How does a small protein grip a surface where oily side chains lie among charged groups and exposed backbone? It has to cover the nonpolar parts while offering partners to the polar groups it takes away from water. That is the problem posed by this site on AF_0758, an uncharacterized protein from Archaeoglobus fulgidus.

Target sequence: NTMTEDMKRSVMSQSLEQSFKKIQYIIHSVSFGEVPSQAVEIELQGGTLTLDKSDPEFIVAFVNYTETNPSNLPCGRVPNSVPLCINLSTGRLYTACTHTGYNFSACTLNHTIGKIVYRYKDWFLTLEAGSVFSKYSNQDYSKLLYEPRILYNATLSTPGKRFLVMTIPLLDGELSIGGSGRFRFVLNEGNSNVSLISVSNLGQDFNDAYVILRGTENKDAWCRFFERSGDVFNTTLDDTKTSYRRCSNSENAMASIKLSNVHEIIVIFRQVLFST

Starting minibinder, 92 residues: SDRYEIRVRTNDPWLARLIALEIQYLAWEMGYEVEIVIEGDEVRIRFRGDPDELEEFLDMIRYIAQRFAKRLAWRLGKPTPEITVTVHTEDS

Computed backbone of the complex, before any changes:
């Protein structure tokens, strides 16, 4: 009866993927747009749906490669940022740059943004940073189903400069439901604390900016998204061969991209609260 | 003609960037490839399609420009924008 089971799995996966697209839309509408609250109904079809508030971390770092003391950086230019040392190979943050190598002073924006995860046997659907991913537990890769609200390859017409705009939902509250049948939960706008950051003329005080997702099970899909969505802002000759392809998919469960010569970055973080 | 430039004047350069993001996402959802350029407070979207596709895309862009942008401005503590959407046929 393998054909009947394959058909059931296909219908189930299509239904859950469509439900996650709806959830993605509602998260955006509550966080950044249209309504303060909206209920969601979902058929879990024997799986579980949980909110994990511990991962991933979303980091935006404005790096100065020569400054050895983060507190000397003009982080007032990056509103709500914190002067920290960042290890660019791991994405870890420290109060002091006491190591050499990949540790650099940066003005950092760091949020644990959370994710919701649907699990049925070995299949996972994840929503994190406004994106939806599908993964099977024994595979090294995941599939990006629905893109995040990140625009990083648009052009300012004159003088032809590039910018980055991101709207990233912070997922909080409570969600832990599972079983067969129809379930209901509510998404509410969170605190009105909005991190709106605009940074221009980065080259005067910072060498590069980095966007880092640390603690993601979907690092390879994030890296493919960064590569697919456009050119890297790095202008050095060697970096045109490798720059945006240096999105790390290493052992650190990290996806990162270096942004060079970015004129302007706008990042909005907004909290969304799950309740049942 | 099958080439168009859609112009969204927002009267707020910051909101233009956020509206550009929403339009890019809309284009991805509708399966359109677009080129987005921002000049000051104006978003310019280069679009290729037939007139039915253009009308569908314009209807959604007007929705974004009038309703989503107003709600975004309110949540960000900015004045409600006065937004104008126009369409121009491109010379190829």
């Amino acid at each position: 009866n393998t054909m009947t089971e394959d058909m059931k799995r296909s219908v189930m996966s299509q239904s859950l993927e469509q439900s996650f697209k709806k959830i993605q839309y509602i998260i955006h509408s509550v966080s950044f747009g249209e309504v303060p609250s909206q209920a969601v109904e979902i058929e879990l079809q024997g799986g579980t749906l949980t909110l994990d508030k511990s991962d991933p971390e979303f980091i935006v770092a404005f790096v100065n490669y020569t400054e050895t003391n983060p507190s000397n950086l003009p982080c007032g230019r990056v509103p709500n940022s914190v002067p920290l040392c960042i290890n660019l190979s791991t994405g870890r943050l420290y109060t002091a740059c006491t190591h050499t190598g990949y540790n650099f002073s940066a003005c950092t924006l760091n949020h644990t943004i959370g994710k919701i995860v649907y699990r049925y046997k070995d299949w996972f659907l994840t929503l994190e940073a406004g994106s939806v991913f599908s993964k099977y537990s024994n595979q090294d890769y995941s599939k990006l189903l629905y893109e995040p609200r990140i625009l990083y390859n648009a052009t300012l017409s004159t003088p032809g400069k590039r910018f980055l705009v991101m709207t990233i939902p912070l997922l909080d509250g409570e969600l832990s439901i599972g079983g067969s049948g129809r379930f209901r939960f509510v998404l509410n706008e969170g605190n009105s604390n909005v991190s709106l950051i605009s940074v221009s003329n980065l080259g005067q005080d910072f060498n590069d900016a980095y966007v880092i997702l640390r603690g993601t099970e979907n690092k390879d899909a994030w890296c493919r998204f960064f590569e697919r969505s456009g050119d890297v802002f790095n202008t050095t000759l060697d970096d045109t061969k490798t720059s945006y392809r240096r999105c790390s998919n290493s052992e650190n469960a990290m996806a990162s991209i270096k942004l060079s010569n970015v004129h302007e970055i706008i990042v909005i973080f907004r909290q969304v609260l799950f309740s049942t | 003609s099958d080439r168009y430039e859609i112009r969204v004047r927002t009267n707020d350069p910051w909101l233009a960037r956020l509206i550009a993001l929403e339009i890019q996402y809309l284009a991805w959802e509708m399966g359109y490839e677009v080129e987005i350029v921002i000049e000051g407070d104006e978003v310019r979207i280069r679009f290729r399609g037939d007139p039915d596709e253009l009308e569908e895309f314009l209807d959604m862009i007007r929705y974004i420009a009038q309703r989503f942008a107003k709600r975004l401005a309110w949540r960000l503590g900015k004045p409600t924008p006065e937004i104008t959407v126009t369409v121009h046929t491109e010379d190829s």

Every structure and binding outcome here is computed, and none is measured. Target residues are always marked as such, and all others belong to the binder.

Q: Would you expect p.Tyr25Glu/p.Trp28Tyr/p.Tyr63Lys to help the starting binder engage the target?

A: No, it is predicted to hinder engagement severely. In the starting design's first helix, Tyr25 hydrogen-bonds to target Gln24 and lies against target Glu147, Pro148 and Arg149, while Trp28 rests on target Glu147 and Phe225. Tyr63 makes no lasting contact. The candidate cannot be placed reliably, but a plausible cause is that Glu25 removes a packing ring and brings negative charge near target Glu147. The starting design stays.

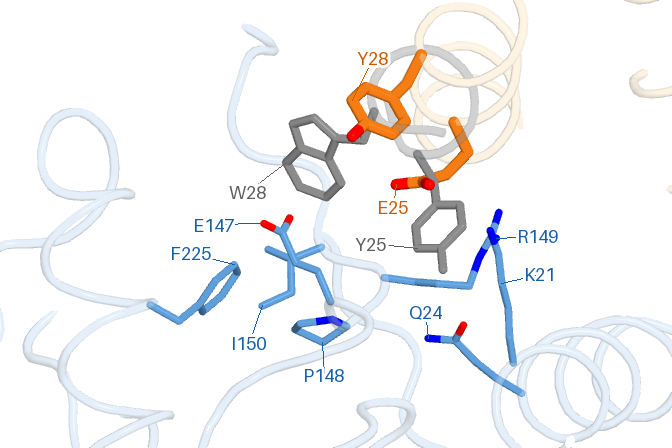
The p.Tyr25Glu/p.Trp28Tyr replacements, with old side chains gray, new ones orange, and target residues including Gln24, Glu147 and Arg149 blue. Throughout, dashed lines are the polar contacts of just the one model drawn; a bond that most other predictions lack is treated as absent in the text.

Q: Is p.Trp28Tyr/p.Glu35Thr/p.Met60Ala/p.Thr80Val positive, negative or null for affinity?

A: Positive, the prediction says. Tyr28 still leans on target Glu147 and adds a hydrogen bond to its backbone, while nearby Gln24 gains bonds to the backbone of target Ile150 and Tyr152. The other replaced positions have no stable contacts, so Tyr28 is the likeliest contributor, though it is not tested alone. All four replacements are carried forward.

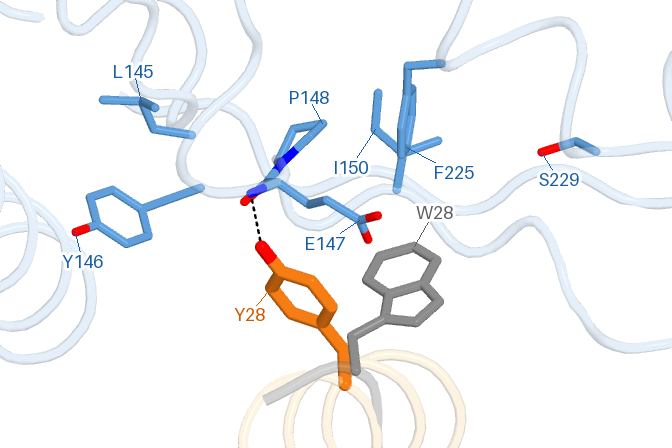
The p.Trp28Tyr replacement beside target Glu147, Pro148 and Phe225.

Q: What does p.Glu22Ser/p.Ile38Phe/p.Arg67Tyr do to affinity for the target?

A: It lowers predicted affinity sharply. In the best design so far, Glu22 hydrogen-bonds to target His28 and forms a salt bridge with target Arg149, and Arg67 pairs with target Glu34. Ile38, on the second strand, bonds backbone to backbone with target Thr155 and Ser157 and nestles against target Leu156 and Phe163. No dependable binding arrangement emerges, perhaps because both charge pairs go and phenylalanine crowds the strand. The candidate is dropped.

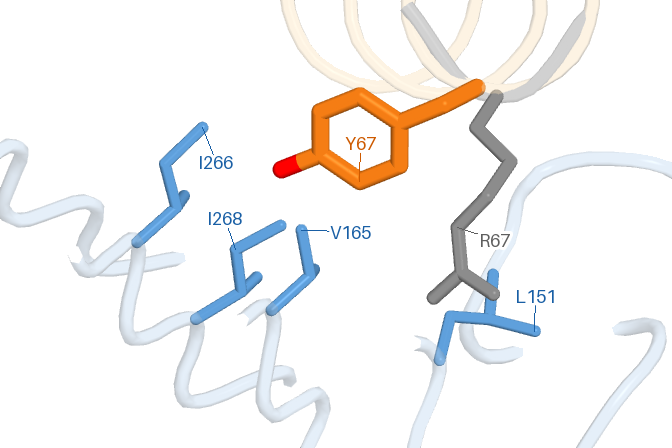
The p.Arg67Tyr replacement with target Leu151, Val165, Ile266 and Ile268, the old binder overlaid on the new pose.

Q: After p.Gln24Val/p.Ile36Leu/p.Arg71Ala, does binding go down?

A: Yes, predicted binding falls steeply, and the candidate is discarded. Gln24 hydrogen-bonds to the backbone of target Ile150, Tyr152 and Asn153, which valine's hydrocarbon side chain cannot do. Ile36 touches target Ala154 and pairs with the backbone of target Thr155, and Arg71 forms a salt bridge with target Glu34. Losing polar contacts could explain the fall, but the new complex is too uncertain to show it.

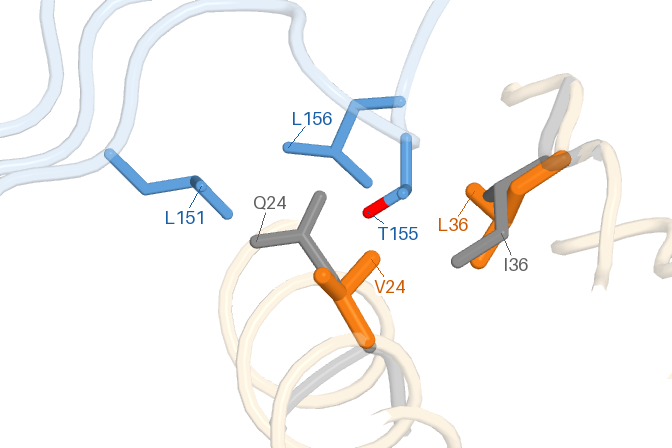
The p.Gln24Val/p.Ile36Leu replacements with target Leu151, Thr155 and Leu156, the old binder overlaid on the new pose.

Q: Would you expect p.Leu15Met/p.Lys70Trp/p.Trp74Arg/p.Val80Thr to help engagement?

A: Yes, it is predicted to help slightly. None of these positions holds the target beforehand, and afterwards only Arg74, in the second helix, grazes target Gly33 and Glu34. The contacts do not explain the gain. This becomes the best design so far.

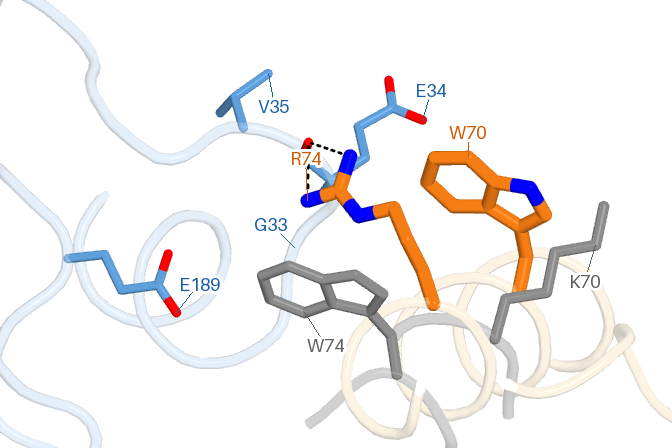
The p.Lys70Trp/p.Trp74Arg replacements with target Gly33, Glu34 and Glu189.

Q: How would you rate p.Trp70Lys/p.Arg75Tyr for affinity: positive, negative or null?

A: Most likely null, as modelled. Arg75 forms a salt bridge with target Glu189 but sits near the like charge of target Arg270. Tyr75 instead lies against target Phe32, Val194, Ile268 and Arg270, so new packing and relieved repulsion may just offset the lost bridge. Position 70 has no lasting contact either way. Neither replacement is kept.

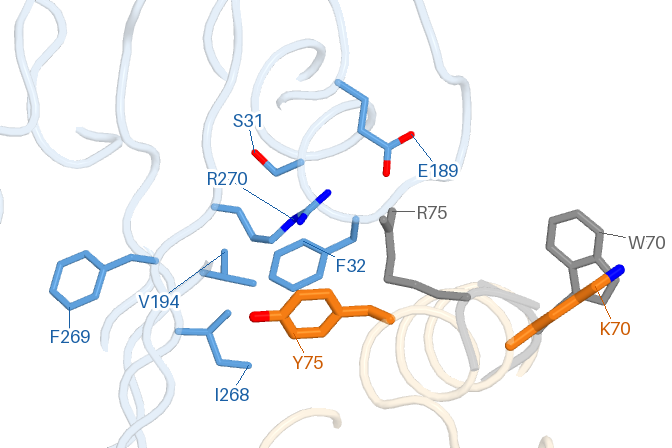
The p.Trp70Lys/p.Arg75Tyr replacements with target Phe32, Glu189, Ile268 and Arg270.

Q: What does p.Trp70Lys/p.Arg74Trp do to affinity?

A: It leaves computed affinity about unchanged. Position 74 loses its faint touch on target Gly33 and Glu34, and Lys70 makes no stable contact. Arg71 gains bonds to the backbone of those target residues, while Arg67 loses its salt bridge to target Glu34, possibly an even trade. The best design so far stands.

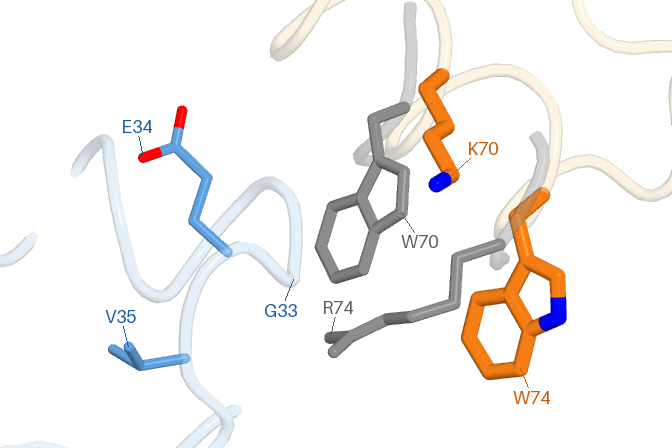
The p.Trp70Lys/p.Arg74Trp replacements with target Gly33, Glu34 and Val35.

Q: After p.Gln24Phe/p.Tyr28Leu/p.Val37His, does binding go down?

A: Yes, modelled binding drops a long way. Phe24 still contacts target Leu151 and Tyr152 but loses glutamine's hydrogen bonds to that loop. Leu28 only brushes target Glu147, and Tyr25 loses its bonds to target Gln24 and Glu147. Gains such as a bond from His37 to target Thr155 do not compensate. The loop appears to need polar partners as well as cover, and the candidate is set aside.

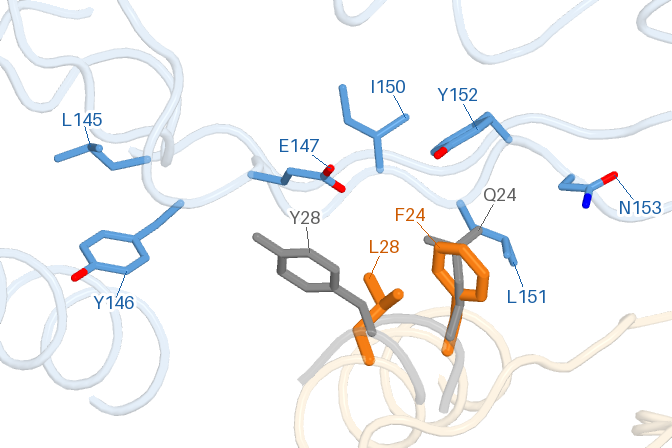
The p.Gln24Phe/p.Tyr28Leu replacements with target Glu147, Ile150, Tyr152 and Asn153.

Q: Would you expect p.Met15Leu/p.Trp70Arg/p.Arg75Tyr to help engagement?

A: No, predicted engagement seems unaffected. Tyr75 gives up the salt bridge to target Glu189, escapes the like charge of target Arg270, and here merely skims target Val194. Positions 15 and 70 remain without steady partners. Nothing is carried forward.

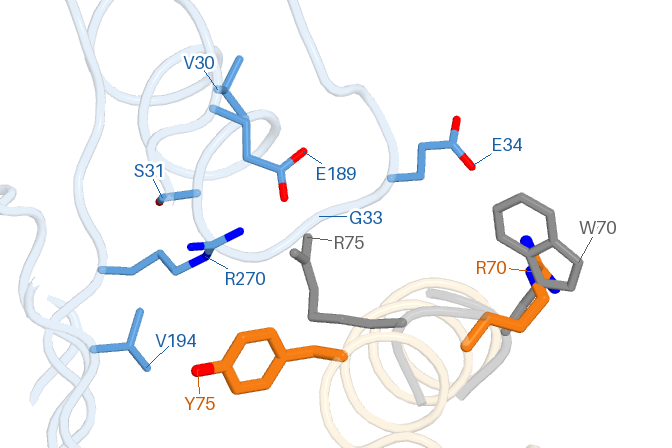
The p.Trp70Arg/p.Arg75Tyr replacements with target Glu189, Val194 and Arg270.

Q: Is p.Trp70Lys/p.Arg74Trp/p.Arg75Tyr positive, negative or null for affinity?

A: Slightly positive, by prediction. In place of arginine's salt bridge, Tyr75 hydrogen-bonds to target Arg270 and the backbone of target Ser31, and settles against target Phe32, Ile268 and Arg270. Arg71 takes over the pairing with target Glu189, though it too nears target Arg270. Lys70 touches target Glu34, and Trp74 has no stable contact. Lys70 with either Tyr75 or Trp74 makes little difference, so the small gain may need the combination. All three replacements are kept.

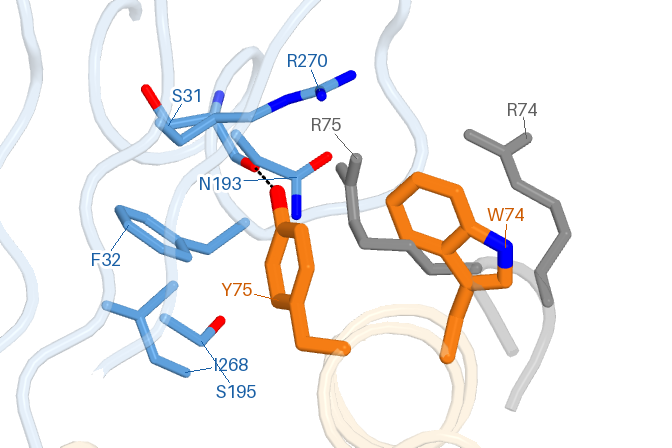
The p.Arg74Trp/p.Arg75Tyr replacements with target Ser31, Phe32, Ile268 and Arg270, the old binder overlaid on the new pose.

Q: What does p.Lys70Arg/p.Tyr75Trp do to affinity?

A: It lowers expected affinity slightly. Trp75 still covers target Phe32 and Arg270 but lacks tyrosine's hydrogen bonds, which suggests a role for the hydroxyl. Position 70 loses target Glu34, Phe68 slips off target His28 and Gly33, and Glu22 loses its salt bridge to target Arg149. The best design so far is unchanged.

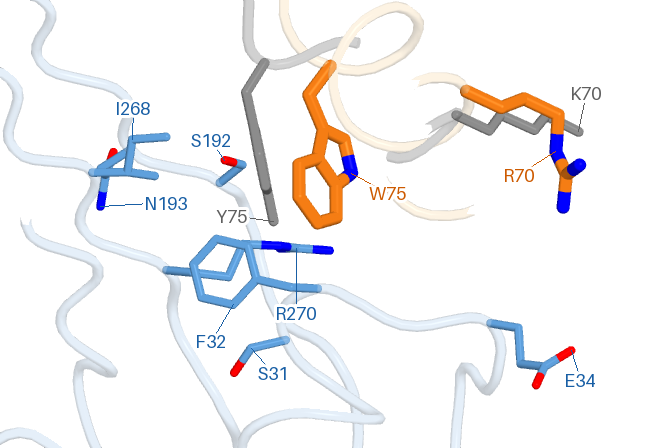
The p.Lys70Arg/p.Tyr75Trp replacements with target Ser31, Phe32, Glu34 and Arg270.

Q: After p.Met15Ala/p.Tyr75Arg/p.Thr80Val, does binding go down?

A: Yes, it goes down in the prediction. Arg75 reclaims target Glu189 from Arg71, but forfeits tyrosine's packing and hydrogen bonds and again faces target Arg270. Positions 15 and 80 have no lasting target contacts, though they could act through the binder's fold. The candidate is not kept.

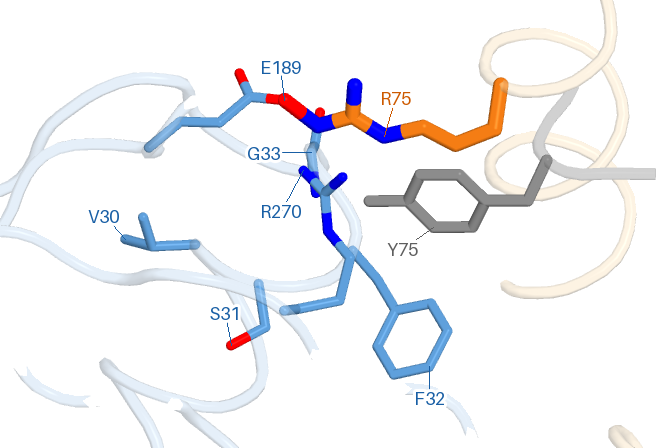
The p.Tyr75Arg replacement with target Phe32, Glu189 and Arg270, the old binder overlaid on the new pose.

Q: Would you expect p.Met15Ala/p.Trp74Arg/p.Tyr75Trp to help engagement?

A: No, it is expected to hinder engagement, and it is dropped. Trp75 meets target Phe32, Leu196 and Ile268 without tyrosine's hydrogen bonds. Phe68 loses target His28 and Gly33, and Gln24 loses its bond to target Asn153. Neither Ala15 nor Arg74 holds the target. Both candidates with Ala15 fare worse, but both also lose Tyr75, so the causes remain entangled.

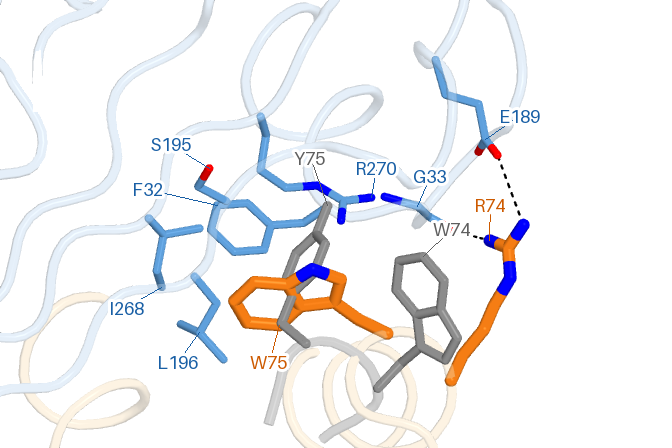
The p.Trp74Arg/p.Tyr75Trp replacements with target Phe32, Leu196 and Ile268.

Q: How would you rate p.Glu22Gln/p.Tyr25Arg for affinity: positive, negative or null?

A: Strongly negative, as computed, with no trustworthy placement of the binder. Glutamine lacks the charge that pairs Glu22 with target Arg149. Arg25 removes a tyrosine that bonds to target Gln24 and the backbone of target Glu147, and would put positive charge near target Arg149. Together they may turn attraction into repulsion. Neither replacement is kept.

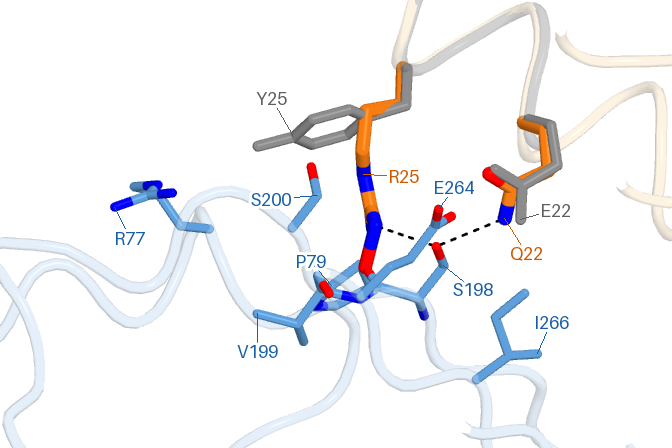
The p.Glu22Gln/p.Tyr25Arg replacements with target Ser198, Glu264 and Ile266, the old binder overlaid on the new pose.

The best design overall is the tenth candidate, which differs from the start by p.Leu15Met/p.Trp28Tyr/p.Glu35Thr/p.Met60Ala/p.Arg75Tyr. It is predicted to bind far better than the start, with a confidently modelled interface.

Final sequence: SDRYEIRVRTNDPWMARLIALEIQYLAYEMGYEVTIVIEGDEVRIRFRGDPDELEEFLDAIRYIAQRFAKRLAWYLGKPTPEITVTVHTEDS

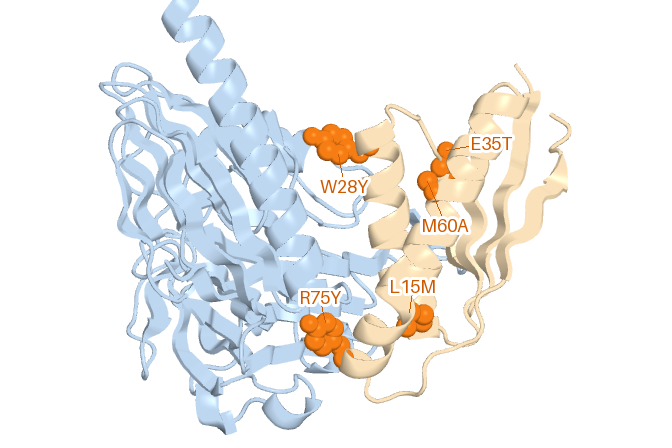
The whole final complex, with the target pale blue, the binder pale orange and side chains that differ from the start as orange spheres.

The predictions favor a first helix with a nonpolar center and polar edges. Leu21 covers target Leu151, Val165 and their neighbors, Leu18 meets target Ile268, and Arg17 and Glu29 pair with target Glu264 and Lys21, although none of these positions is varied. Around them, the preferred residues are an acid at 22 for target Arg149, and glutamine at 24 and tyrosines at 25 and 28 to hydrogen-bond with the target backbone between Glu147 and Asn153. Ile36 and Ile38 add strand pairing with snug aliphatic packing. On the second helix, Phe68 covers target His28 and Phe32, Arg67 and Arg71 supply polar contacts, and tyrosine at 75 has a modest advantage that depends on its neighbors.

The predictions disfavor candidates that put a nonpolar residue at 24, a charged one at 25 or a neutral one at 22, though each of these comes with other replacements. Above all, they suggest avoiding packing bought at the cost of hydrogen bonds to the target's exposed backbone.